# Editing a nanobody against a RelE/ParE family toxin

The target is a type II toxin-antitoxin system RelE/ParE family toxin from Flavobacterium.

Target sequence: MIYKIEWTFRAEISFFEEAQFILQKWNIYEVNKFESLVENELKRLSIHPMIGNFKVDNIYSLSISEQTTLFYKINKDLSLIELLLFWNNLRNPDDLIKLL

Starting nanobody, numbered sequentially along the chain: QVQLQESGGGSVQAGGSLRLSCVASGSTSNIYRTDWYRQAPGKQRELVAGIRRRDFKYYGDFVKGRFTISRDNAKNTVYLQMDSLKPEDTAVYYCAASYGLSAESELGYWGHGTQVTVSS

Folding the sequences together gives this model.
């Protein structure tokens, strides 16, 4: 009943790009808050994989915060959630299509 | 699951340098973050520097470019190079590691600490 979380390379890179953005814009305390928020949301997602908004091709989106959207994929046969991208909502949405 | 051991502490005169090592053993491949903390007598423990996966690094404001954190994955070791040491840097230095993203939810892996003493 609990789904495993797997990070893709792009998800990891985009996560740290978001962390770097937060560090530059604010401070390390806000980075720590972001890390805790993501950890809590991934725990919730592992229990409730369908809480995101369906998009296409088994891809879902989940708002992590006002600034960050997580894109992920569900494989029900393997009870697996594959994290695809941590998206910065301030970026040009045309760039999102290229990364998915 | 992981054990941490610090080394490299000692006594040095102001302006000197020391390199601290934090060697990890056990289940080290999934470590997300490794941090250095310090605590002087009568003071609260404070973050000195940290390194996460993908070499995302940060330093406490008091460091002001004097310290450098680095990692050697082949040796499962995180280093803290401390240059231009001041008497105010005198403290016990601890390394801590976590598998989780949140430091507060995962604090089960700390070293025993190494004393750094900087004399004027």
């Amino acid at each position: 009943m609990i789904y495993k979380i797997e990070w893709t390379f792009r998800a990891e890179i985009s996560f740290f790009e978001e962390a770097q953005f937060i560090l530059q814009k604010w401070n390390i305390y806000e980075v720590n808050k972001f890390e805790s928020l993501v950890e809590n949301e991934l725990k919730r997602l592992s229990i409730h994989p369908m809480i995101g908004n369906f998009k296409v091709d088994n891809i879902y989106s989940l708002s992590i915060s006002e600034q960050t959207t997580l894109f992920y994929k569900i494989n029900k046969d393997l009870s697996l959630i594959e994290l695809l991208l941590f998206w910065n909502n301030l970026r040009n949405p045309d760039d999102l299509i290229k990364l998915l | 699951q992981v054990q941490l051991q610090e080394s490299g502490g000692g006594s040095v005169q102001a302006g000197g340098s020391l390199r601290l090592s934090c060697v990890a053993s056990g289940s080290t491949s999934n470590i997300y973050r490794t941090d250095w903390y310090r605590q002087a007598p009568g003071k609260q423990r404070e973050l000195v520097a940290g390194i996460r996966r993908r070499d995302f690094k940060y330093y406490g404001d008091f460091v002001k470019g004097r310290f450098t954190i680095s990692r050697d994955n082949a040796k499962n070791t995180v280093y803290l190079q401390m240059d231009s040491l001041k008497p105010e840097d005198t403290a016990v230095y601890y390394c801590a590691a976590s598998y989780g993203l949140s430091a507060e939810s995962e604090l089960g892996y700390w070293g025993h600490g190494t004393q750094v003493t900087v004399s004027s």

All structures here are predicted, and every binding outcome is computed from them rather than measured.

## Y58F and L101F

Together, Y58F and L101F make predicted binding much weaker. In the binder's CDR2, F58 keeps the tyrosine's contact with target I28 and adds A19 and V31. In CDR3, F101 keeps the leucine's contacts with target F15, E35, V38 and E39 and adds W7 and L42. However, the pose shifts, and binder Y32 and R54 lose some packing. The added contacts may come at the cost of overall fit, though neither edit can be blamed alone.

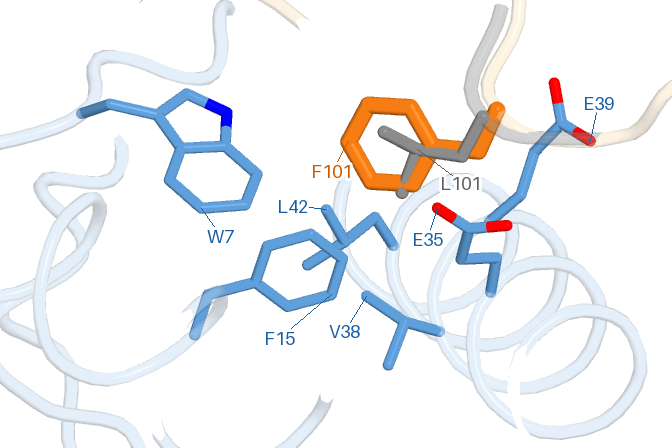
L101F among target W7, F15, E35, V38, E39 and L42, with the old side chain gray, the new one orange and target residues blue. Only one of the repeated predictions is pictured each time, with dashes for its possible hydrogen bonds; the discussion ignores those that don't recur across predictions.

## Y32R, Y58I and L101N

Following Y32R, Y58I and L101N, predicted binding falls sharply, and the complex cannot be modelled reliably. In the parent (the best design so far), CDR1 residue Y32 lies against target F15 and F16 and hydrogen-bonds to E35. Losing that ring while making position 101 polar plausibly strips away useful hydrophobic contact.

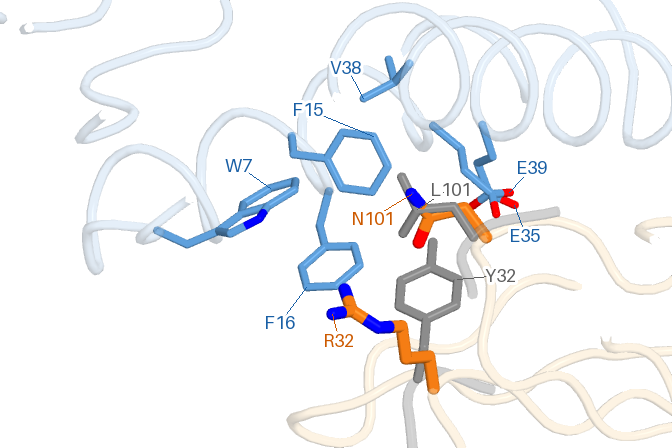
L101N and Y32R near target W7, F15, F16, E35, V38 and E39.

## K57L and L101Y

At first look, K57L with L101Y seems to hurt modelled binding badly, leaving no dependable pose. The parent's K57 only grazes target L23, whereas L101 is well embedded. A bulky ring at 101 is therefore the likelier problem, although the edits are not separated.

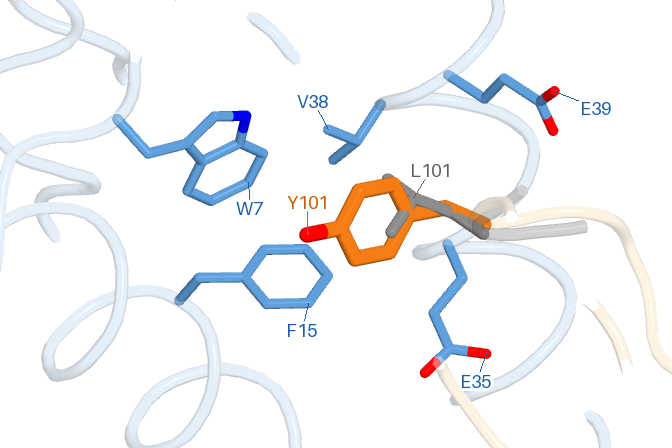
L101Y near target W7, F15, E35, V38 and E39.

## Y58Q

With Y58Q, predicted affinity is diminished relative to the parent. Glutamine contacts target L23 instead of I28, the pose shifts, and binder Y32 loses its hydrogen bond to target E35 along with some packing. A flexible polar amide may be a poor partner for these aliphatic side chains.

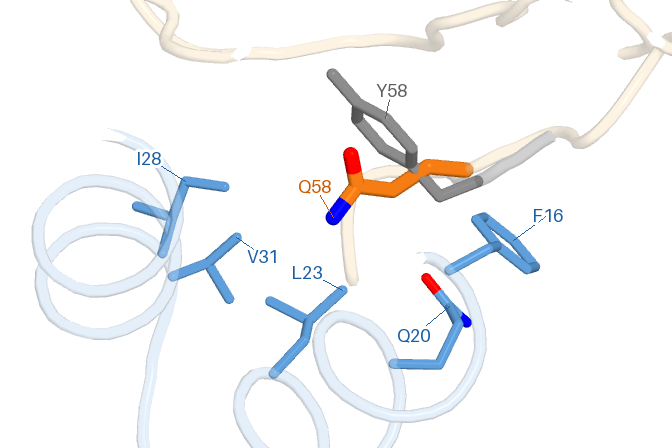
Y58Q near target F16, Q20, L23, I28 and V31, with the old binder laid onto the new pose.

## Y32L, R33H and F56G

Y32L, R33H and F56G make predicted binding far weaker, with no trustworthy placement of the binder. In the parent, Y32 hydrogen-bonds to target E35, R33 forms a salt bridge with it, and F56 covers target F16, A19, Q20, L23 and V31. Leucine has no hydroxyl, histidine is mostly uncharged and glycine has no side chain, so any of the three could contribute.

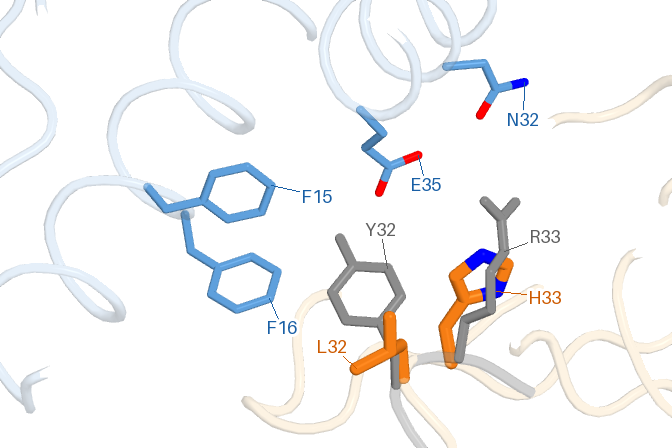
Y32L and R33H near target F15, F16, N32 and E35, with the mutant laid onto the parent's pose.

## R52Y and L101S

Following R52Y and L101S, expected binding is greatly reduced and the pose is uncertain. The parent's R52, in CDR2, rests on target F16, hydrogen-bonds to N32 and forms a salt bridge with E35. Tyrosine cannot supply that charge, and serine is probably too small and polar to replace L101.

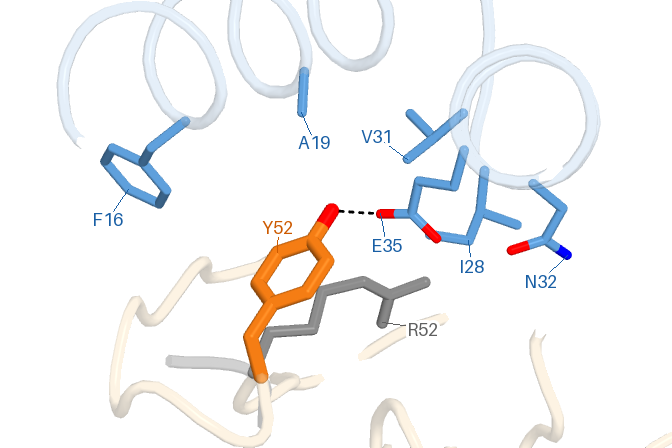
R52Y near target F16, A19, I28, V31, N32 and E35.

## Y58T

Y58T seems to help predicted binding, and this mutant becomes the parent. Threonine retains target I28 and adds L23. The binder's framework residue L47 now meets target I28 and Y29, with a backbone hydrogen bond to Y29, although binder Y32 and R53 lose some packing. A compact side chain with a methyl group may let the framework settle closer while still offering some nonpolar contact.

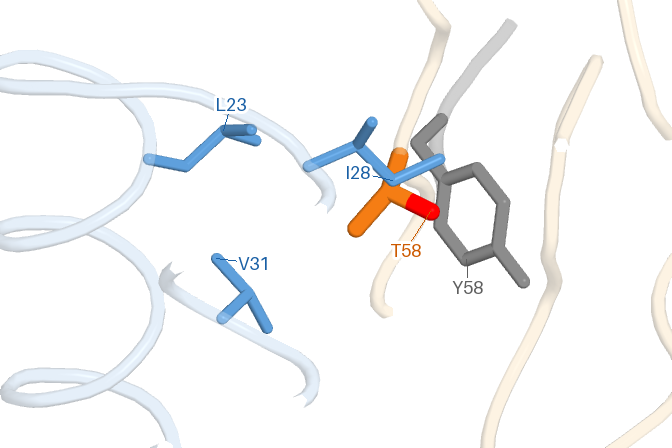
Y58T beside target L23, I28 and V31.

## S105R

With S105R, predicted affinity stays about level, and the edit is not kept. The parent's serine, in CDR3, only brushes target E39, and arginine finds no lasting partner. Placing a positive charge near a glutamate does not guarantee a salt bridge.

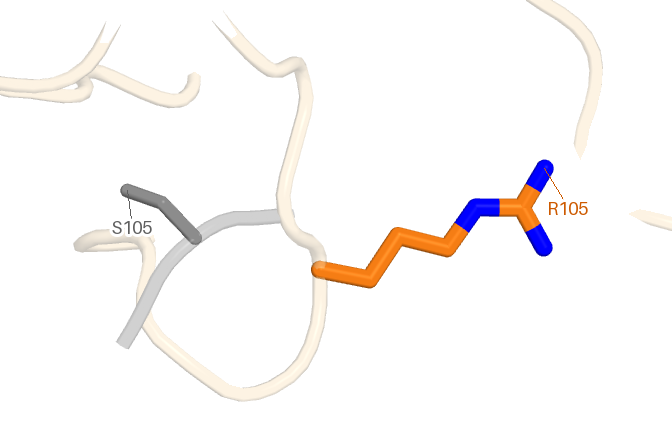
S105R, with the old binder laid onto the new pose and no target residue close enough to draw.

## R52L and R54T

R52L and R54T make predicted binding much weaker, and no reliable pose emerges. The pair removes the charges that bind target E35 and E12, respectively. It also shortens a side chain, R54, that lay across target F9, I13 and F16. Which loss matters more cannot be read from this mutant.

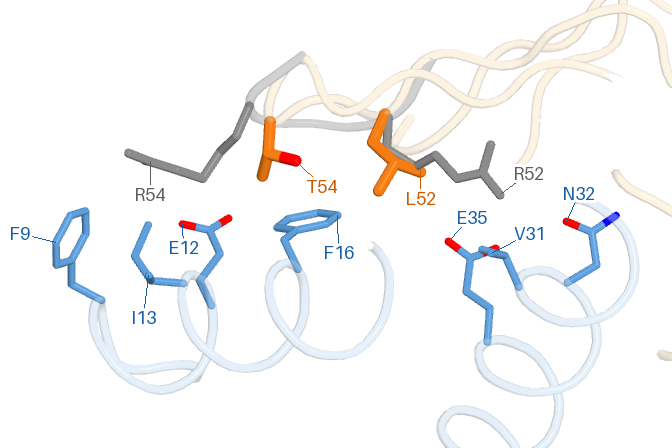
R54T and R52L near target F9, E12, I13, F16, N32 and E35, with the mutant laid onto the parent's pose.

## F56L and G100R

Following F56L and G100R, modelled binding drops steeply and the binder's position is unresolved. Leucine may cover target F16, A19 and Q20 less well than the ring does. Alternatively, replacing G100, which sits at the fringe of target E39, may distort CDR3.

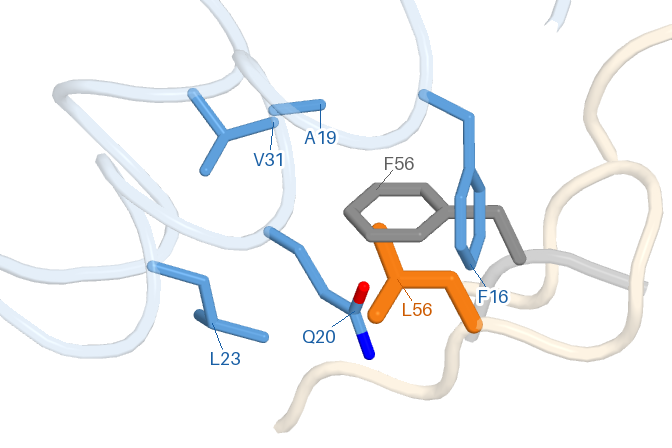
F56L near target F16, A19, Q20, L23 and V31.

## R33K and Y59V

R33K with Y59V seems to help predicted binding, and both edits carry forward. K33 keeps the salt bridge to target E35 but gives up arginine's hydrogen bond to target N32, which now bonds to binder D35 and touches binder L47. Position 59, in CDR2, only skims target I28 before and after. This mutant alone does not show which edit helps.

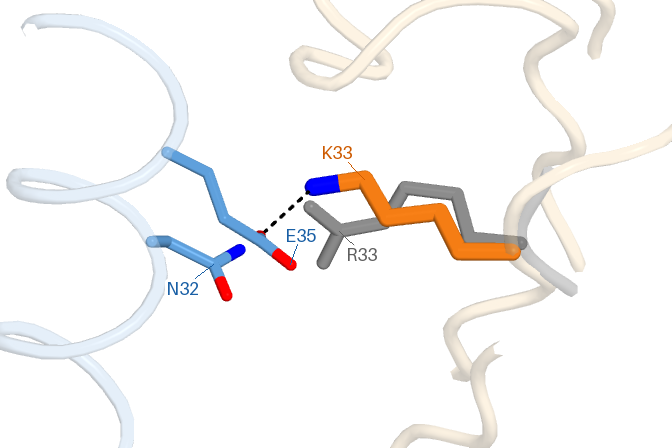
R33K beside target N32 and E35.

## Y32R and G50H

With Y32R and G50H, predicted affinity is far below the parent's. Binder R32 leaves target F16 and E35 for W7 and a salt bridge with E12. H50, replacing a glycine at the edge of target I28, hydrogen-bonds to E35. The pose shifts, and the binder loses its D35 bond to target N32 and its L47 contacts with target Y29. The new polar pairs apparently do not repay that rearrangement.

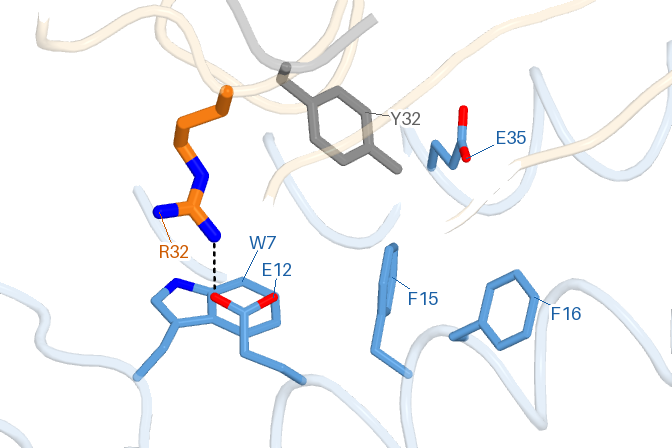
Y32R among target W7, E12, F15, F16 and E35.

## T58R, L101I and S105K

T58R, L101I and S105K make predicted binding far weaker, without a credible pose. Arginine brings a long, charged side chain to where T58 meets target L23, I28 and V31. Isoleucine branches closer to the backbone than leucine and may fit differently against target F15 and V38. S105K is less suspect, since arginine was tolerated there.

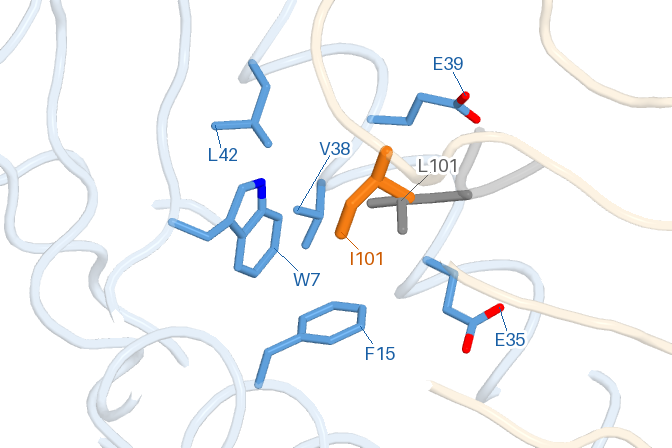
L101I near target W7, F15, E35, V38, E39 and L42.

## Y32N and T58W

Following Y32N and T58W, predicted binding is greatly reduced. The new asparagine hardly reaches target F16 and loses the tyrosine's bond to E35. W58 adds target A19 to the threonine's contacts, but binder D35 and R52 both lose their hydrogen bonds to target N32. The lost ring at 32, the added bulk at 58, or both may be responsible.

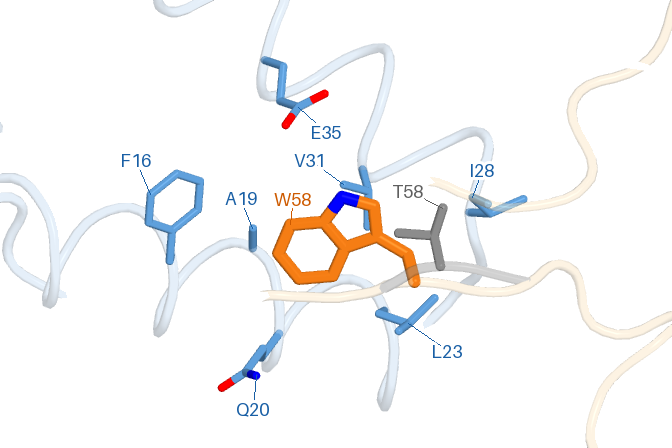
T58W near target F16, A19, L23, I28 and V31.

## K33R

K33R seems neutral for predicted binding, so the parent keeps lysine. Arginine holds the salt bridge to target E35 and regains its bond to target N32, while binder D35 and L47 lose contact with that asparagine. Either positive residue appears to serve. This reversal hints that Y59V drove the earlier gain, though its faint contact does not explain how.

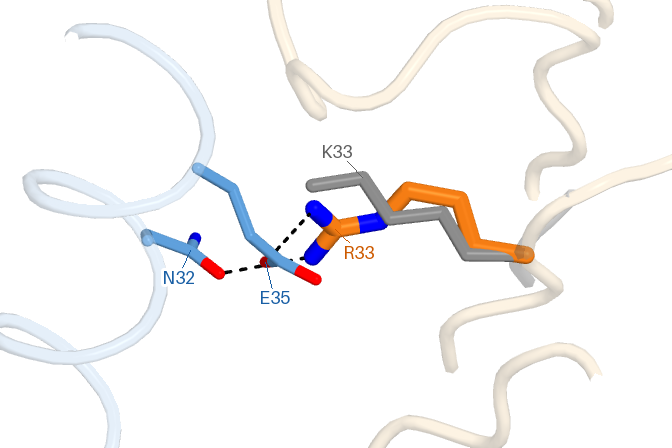
K33R beside target N32 and E35.

## R54L, Y99K and A103L

With R54L, Y99K and A103L, predicted affinity improves over the parent, and all three are kept. L54 still lies against target E12 and F16, but loses F9, I13 and the E12 salt bridge. CDR3 positions 99 and 103 make no stable target contact before or after, while nearby S102 trades a hydrogen bond to target S36 for one to E39. The contacts do not clearly explain the gain, and no single edit can take the credit.

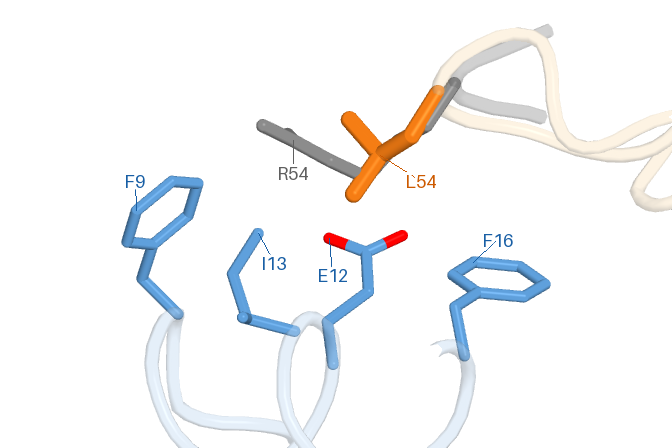
R54L near target F9, E12, I13 and F16.

## F56E and S102G

F56E and S102G make predicted binding much weaker, with no well-defined pose. Glutamate replaces the ring over target F16 and A19 with a charge, while glycine removes the hydroxyl that bonds to target E39. Either could plausibly unseat the binder.

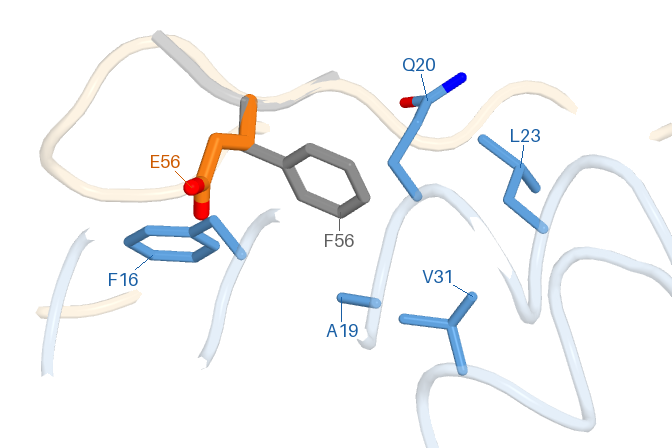
F56E near target F16, A19, Q20, L23 and V31, with the mutant laid onto the parent's pose.

## The final design and what the target wants

The best design carries R33K, R54L, Y58T, Y59V, Y99K and A103L. It has a confidently modelled interface and is predicted to bind far better than the starting nanobody.

Final sequence: QVQLQESGGGSVQAGGSLRLSCVASGSTSNIYKTDWYRQAPGKQRELVAGIRRLDFKTVGDFVKGRFTISRDNAKNTVYLQMDSLKPEDTAVYYCAASKGLSLESELGYWGHGTQVTVSS

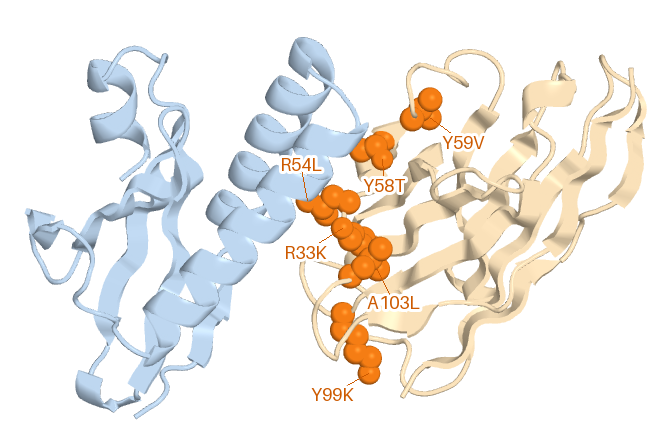
The final complex, with the target pale blue, the binder pale orange and side chains that differ from the start as orange spheres.

The predictions favor a binder that pairs with the glutamates on the target's helices and covers the hydrophobic surface between them. Target E35 takes positive charges from binder R52 and from lysine or arginine at 33, plus a hydrogen bond from Y32. Binder R53 pairs with target E12, and S102 hydrogen-bonds to target E39. Arginine is not required at 54, where the final design has leucine.

Around target F16, the favored designs keep aromatic rings at binder 32 and 56, and they keep L101 against target F15 and V38. Every mutant altering 32, 52, 56 or 101 is predicted to bind much worse, although each also carries other edits. At 58, compact threonine is favored over tyrosine or glutamine against target L23, I28 and V31, apparently letting binder L47 reach target Y29.

The predictions argue against bulk or long polar side chains at 58, against removing the charges around target E35, and against accepting extra contacts at the price of a shifted pose.